# Designing a minibinder against a Polyporaceae peptidase A2 domain-containing protein

Target, a peptidase A2 domain-containing protein from Polyporaceae: MERVSVPREHSANVRRKSTTPITVQPYRDPQLHSTLCALININGTDAYTLFDTGSTTDSITPEFAHISRAPKIVLEEQVVLQLGCSGSRSKINYGTRVPVKVGPISEQVYFDIVNLDRYDCVIGTPFMTQYGVVLDMHNRHIIVKGTVIPAFTIEEDKAVCKDRKTDNRSLGPFKASQ

Starting binder: MTEEELREEIRRLLERISEIQGYPINVEKELAELKTKEELEDAVGFFEQMLEHVIEKARNGGNYYKEEYEKLYN

Here is the predicted structure of the unmutated complex.
Amino acid sequence: MERVSVPREHSANVRRKSTTPITVQPYRDPQLHSTLCALININGTDAYTLFDTGSTTDSITPEFAHISRAPKIVLEEQVVLQLGCSGSRSKINYGTRVPVKVGPISEQVYFDIVNLDRYDCVIGTPFMTQYGVVLDMHNRHIIVKGTVIPAFTIEEDKAVCKDRKTDNRSLGPFKASQ
Amino acid sequence: MTEEELREEIRRLLERISEIQGYPINVEKELAELKTKEELEDAVGFFEQMLEHVIEKARNGGNYYKEEYEKLYN
């Protein structure tokens, strides 16, 4: 949970009210806050995928790798990579090389296996550079070699993210085990 | 660790993952796919990472792979 800067009223000390305007995050059209996501077929299973120019790796989660039966490659030298806005730094111990189908592309692609928040997959600079991906944030298009890929609209992405959250009350046994 | 100790560790990891994500994992199927001690050692590390991931997911959401697990094990 991100802390929001809020004005505060002191209760015990005599303070003058600030002459500086109360600062809150400016209102923005919710569409401006949405990331660009699509379903990408990875090893025969559709992956909820973020296209992230701030990621210097292409990655999938261990649970997605498991359910898609992706073969695991054990990496001899652990690499600490900066995941862009999708995650934090982590040591990377496993990878996979699997078929990816997206637009005109049907290729074997290497992915690091990393823990990601809410995404099955992050497509970063290696894939986007190698295969000529253009991201059109204004129209919410993902373009691969001239072909427009179906990307989630704002409403569709909200629905996917909502479906991927469970009400805290439904976390019964897990919550007790923490 | 012996092969038997590794198999028991994998069983423990998979049972814990199953409890947290809320769908039964077919532990015997997963173990049957691991043939060598090296494969067992690699699987321990992988399932340790998977366990960490599902713990983090459960704090923020839950299991959204029910249909995928059903297809995988049935």

All structures and binding effects described here were computed, not measured.

## Step 1: E33D and G45M

The binder mutations E33D and G45M were predicted to be very harmful and were dropped. E33, in helix 2, had formed a salt bridge with target R69, while G45, in helix 3, had grazed target Y94. The variant had no reliable placement on the target. Methionine may have crowded Y94, or the shorter aspartate may have fitted poorly.

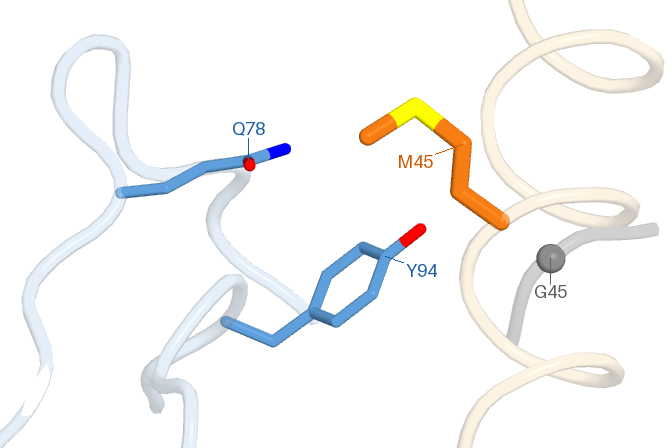
G45M near target Q78 and Y94, with the old side chain gray, the new one orange and target residues blue. Only one of the repeated predictions is pictured each time, with dashes for its possible hydrogen bonds; only those that persist from model to model count as bonds in the text.

## Step 2: N63F and E67R

With N63F and E67R, the design scored above the parent sequence and replaced it. Loop residue N63 had brushed target E63 and T166; phenylalanine lightly touched target R164 and N168 instead. Position 67, in helix 4, had no stable contact before or after, so the contacts did not single out either mutation.

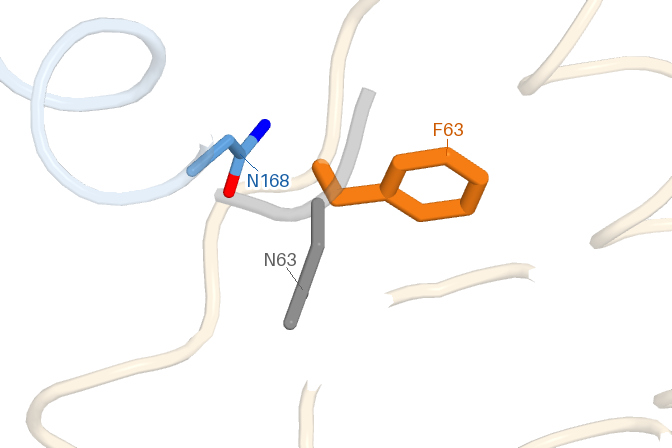
N63F near target N168, with the old binder laid onto the new pose.

## Step 3: E30L and E56V

E30L with E56V scored far below the parent sequence and was discarded. In helix 2, E30 had hydrogen-bonded to target H66 and paired with target R69, whereas E56 in helix 3 had only skimmed target N115. No dependable pose emerged. Leucine can make neither of E30's polar bonds, making it the likelier culprit.

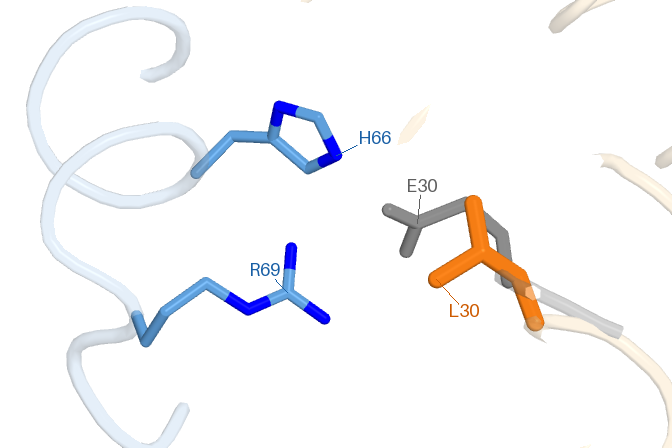
E30L near target H66 and R69, with the variant laid onto the earlier pose.

## Step 4: E68L

E68L was predicted to be harmful and was not kept. The helix 4 glutamate had rested against target I67, and leucine reached both I67 and F64. That looked like a good hydrophobic match, but binder Y69 lost its packing on target H66, perhaps offsetting it.

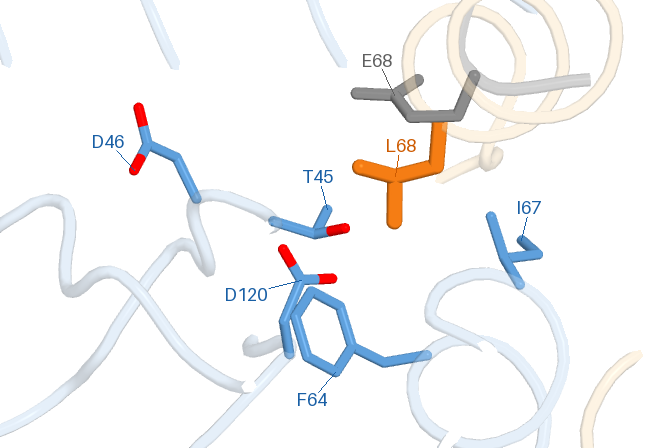
E68L among target T45, D46, F64, I67 and D120.

## Step 5: F46V

F46V scored below the parent sequence, so phenylalanine stayed. From helix 3, F46 had touched target P62, H66, K72, Y94 and I113, with a backbone hydrogen bond to Y94. Valine retained only packing on K72 and Y94, suggesting that it was too small for this largely hydrophobic site.

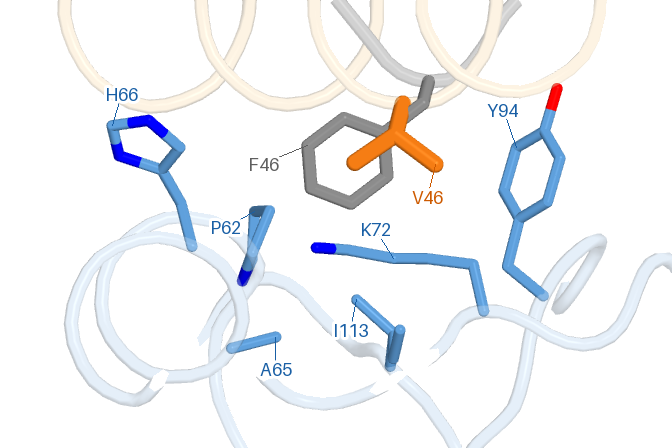
F46V among target P62, A65, H66, K72, Y94 and I113.

## Step 6: I25M and E33Q

Together, I25M and E33Q were predicted to be harmless but brought no gain, and the parent sequence stood. Either side chain at loop position 25 lay against target H66. Glutamine at 33 gave up the salt bridge to target R69, hinting that this charge pair was dispensable.

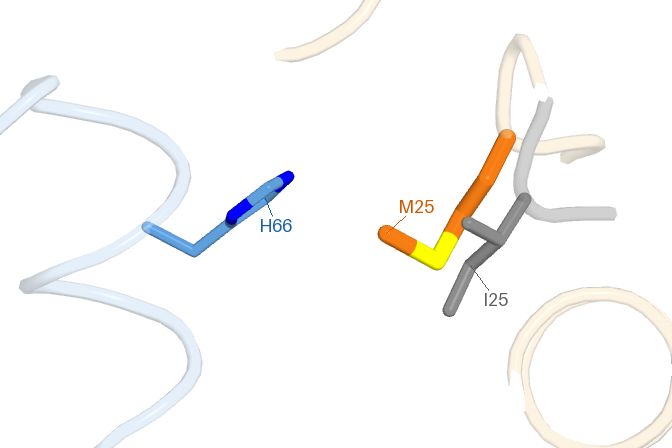
I25M beside target H66.

## Step 7: Y64D and Y69I

The pair Y64D and Y69I was predicted to be harmful and was set aside. Loop residue Y64 had made a backbone hydrogen bond to target N168, and Y69 in helix 4 had leaned on target H66 and I67. Neither smaller replacement held a contact. The binder shifted, and its F46, Q49 and Y65 each lost some packing, so one or both tyrosines probably steadied the pose.

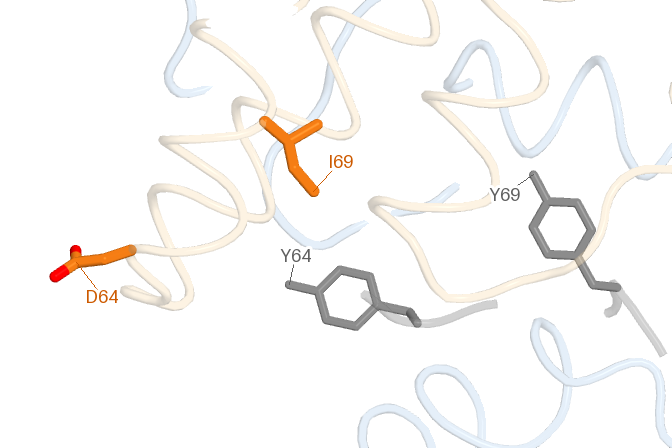
Y69I and Y64D, with the old binder laid onto the new pose and no target residue close enough to draw.

## Step 8: P24V and F63I

Combining P24V with F63I gave a design that scored below the parent sequence and was dropped. Loop position 24 had no lasting target contact in either form. Isoleucine at 63 packed against target R164, which phenylalanine had only grazed, so the contacts did not explain the decline. Losing proline may have loosened its loop.

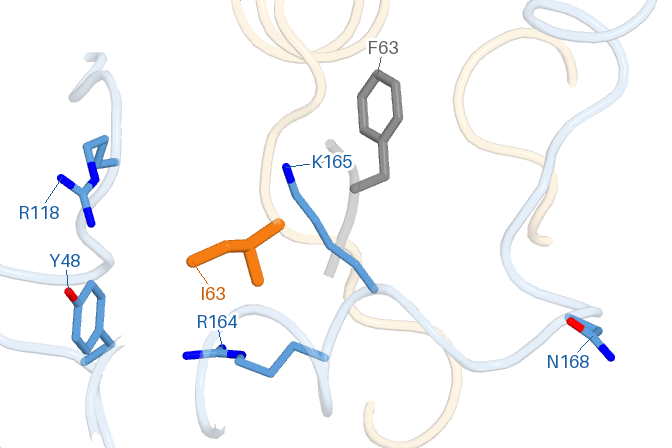
F63I among target Y48, R118, R164, K165 and N168.

## Step 9: D42M and K66R

D42M and K66R were predicted to be helpful, and both were carried forward. In helix 3, D42 had touched target V74 and made a backbone hydrogen bond to target Y94. Methionine spread across target K72, V74 and Y94, a surface suited to a flexible nonpolar chain. In helix 4, K66 had made no steady contact; arginine just reached the oppositely charged target D167, which binder R67 now touched too. Either mutation could have contributed.

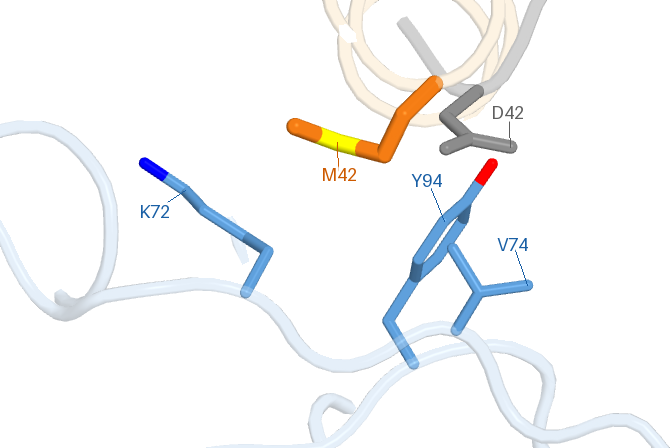
D42M beside target K72, V74 and Y94.

## Step 10: G61R and F63A

The loop mutations G61R and F63A scored far below the parent sequence and were rejected. G61 had skimmed target K165 and R169; arginine lay against target K165, T166 and N168. F63, by now nestled against target R118, C161, R164 and K165, lost all these contacts as alanine. The pose moved, and binder Y64 and Y65 lost packing. The missing ring, or a new positive charge near basic target residues, could have been responsible.

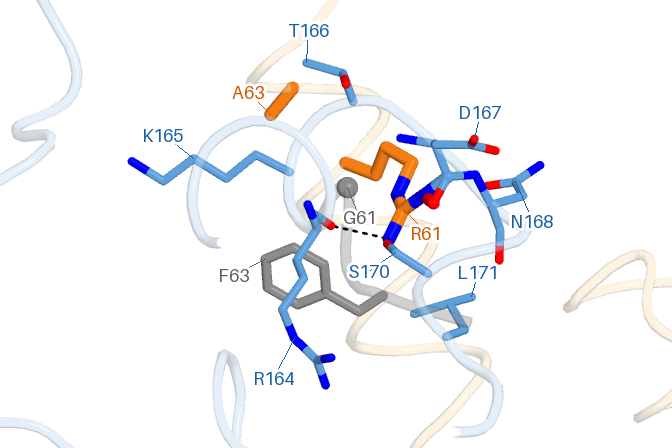
G61R and F63A near target R164, K165, T166, D167, N168, S170 and L171.

## Step 11: E33L

On its own, E33L was predicted to be helpful and entered the parent sequence. Leucine traded the salt bridge with target R69 for a glancing contact, and binder R67 lost its pairing with target D167. These losses did not account for the gain. Leucine may have stabilized helix 2, and, as step 6 suggested, position 33 did not seem to need a charge.

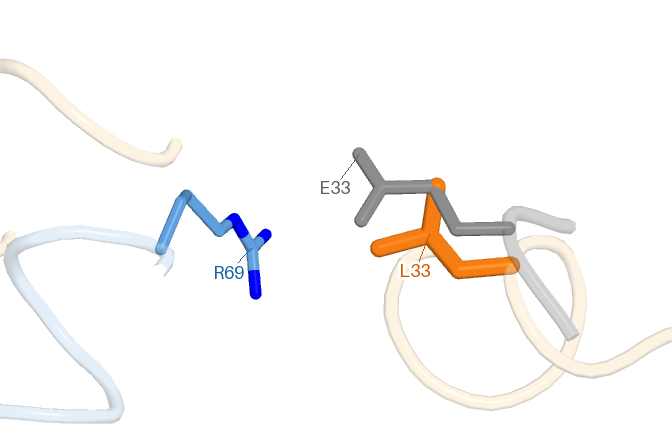
E33L beside target R69.

## Step 12: M42H and Q49Y

M42H with Q49Y, both in helix 3, scored below the parent sequence and was not retained. Histidine lost all of methionine's contacts with target K72, V74 and Y94. Q49 had touched target P62 and hydrogen-bonded to target N115 and the I113 backbone. Tyrosine gave up the N115 bond but added packing on target N93, Y94 and I113. The binder shifted, pulling its F46 off target A65 and H66.

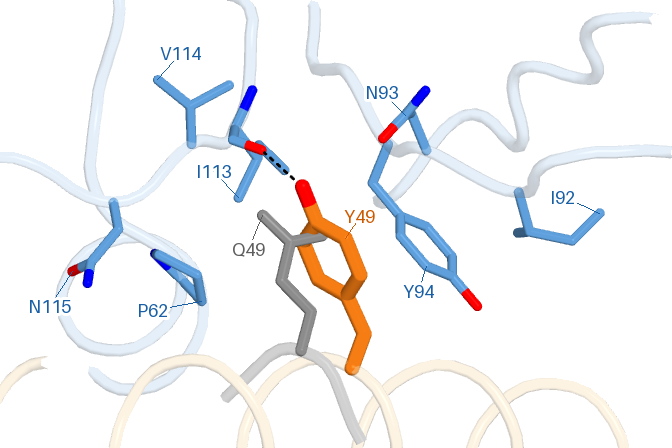
Q49Y among target P62, I92, N93, Y94, I113, V114 and N115.

## Step 13: Q49Y and E68L

Paired with E68L, Q49Y scored above the parent sequence, and both mutations were adopted. Tyrosine again covered target N93, Y94 and I113 and kept the bond to the I113 backbone. Leucine, like glutamate, rested on target I67. The pose shifted, bringing binder Y23 into a hydrogen bond with target E63 and the G45 backbone into one with target Y94.

Both mutations had appeared in lower-scoring designs, so context evidently mattered. The comparison with step 12 pointed to M42H as a likely liability there, though it did not isolate it.

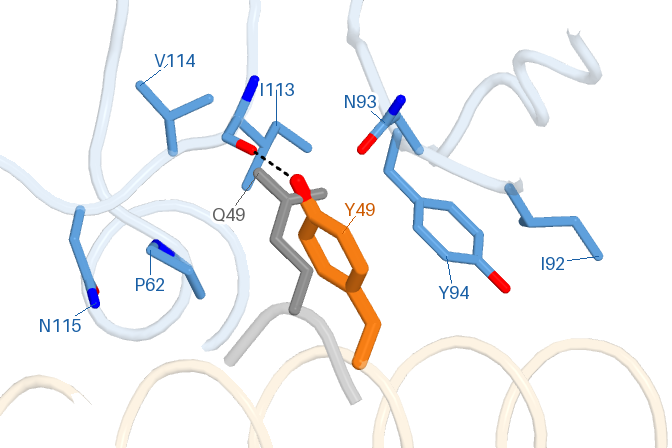
Q49Y with target P62, I92, N93, Y94, I113, V114 and N115.

## Step 14: Y49M and M50I

Y49M and M50I, neighbors in helix 3, were predicted to be very harmful and were discarded. Methionine at 49 touched target P62, Y94 and I113, but lost N93 and the hydrogen bond to the I113 backbone. Isoleucine at 50 kept methionine's contacts with target P62, E63 and H66. Binder Y23 and M42 also lost contacts. The missing hydrogen bond was a plausible cause, although branching at 50 could have contributed.

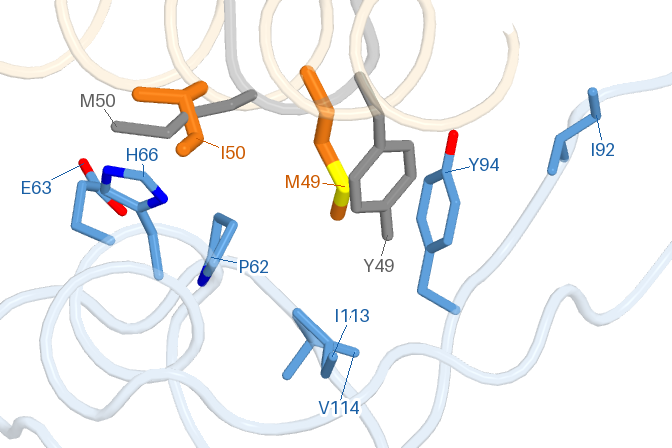
Y49M and M50I among target P62, E63, H66, I92, Y94, I113 and V114.

## Step 15: Y64N

Y64N scored below the parent sequence, and tyrosine was retained. The ring had lain on target N168 and S170; asparagine instead met target R164, with a hydrogen bond between their backbones. Binder Y23 left target E63, and binder R66 lost its salt bridge with target D167. Consistent with step 7, a small polar residue seemed a poor substitute here.

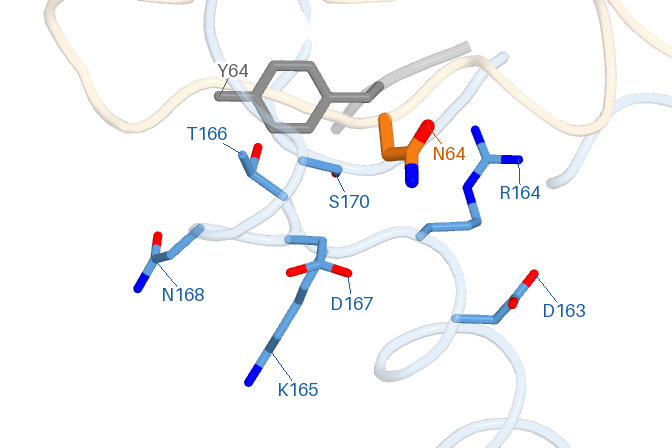
Y64N near target D163, R164, K165, T166, D167, N168 and S170.

## What the target wants from a binder

The best design came from step 13 and scored far above the start, with a confidently predicted interface. It carried E33L, D42M, Q49Y, N63F, K66R, E67R and E68L.

Its sequence: MTEEELREEIRRLLERISEIQGYPINVEKELALLKTKEELEMAVGFFEYMLEHVIEKARNGGFYYRRLYEKLYN

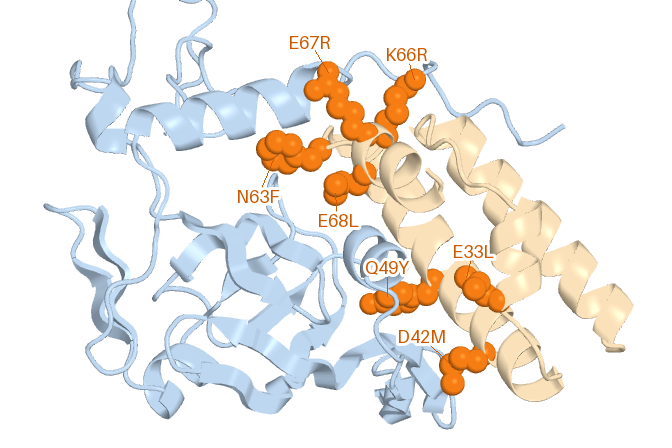
The whole final complex, with the target pale blue, the binder pale orange and side chains that differ from the start as orange spheres.

The predictions favored large side chains on binder helix 3: F46 across target P62, K72, Y94 and I113, Y49 packing beside it and bonding to the target I113 backbone, and methionines at 42 and 50. They also favored binder aromatics at 63, 64 and 69, with the unvaried Y65 packing on target E63, F64 and I67.

Charged residues surrounded this core. Binder E30 paired with target R69, K57 with target E63, and R66 and R67 with target D167. Position 33, however, did better as leucine than as glutamate.

The predictions argued against shrinking F46 or Y64. Evidence from paired mutations, which was less certain, also discouraged bulk at G45, removing the charge at E30, histidine at 42, and giving up the rings at 49, 63 or 69.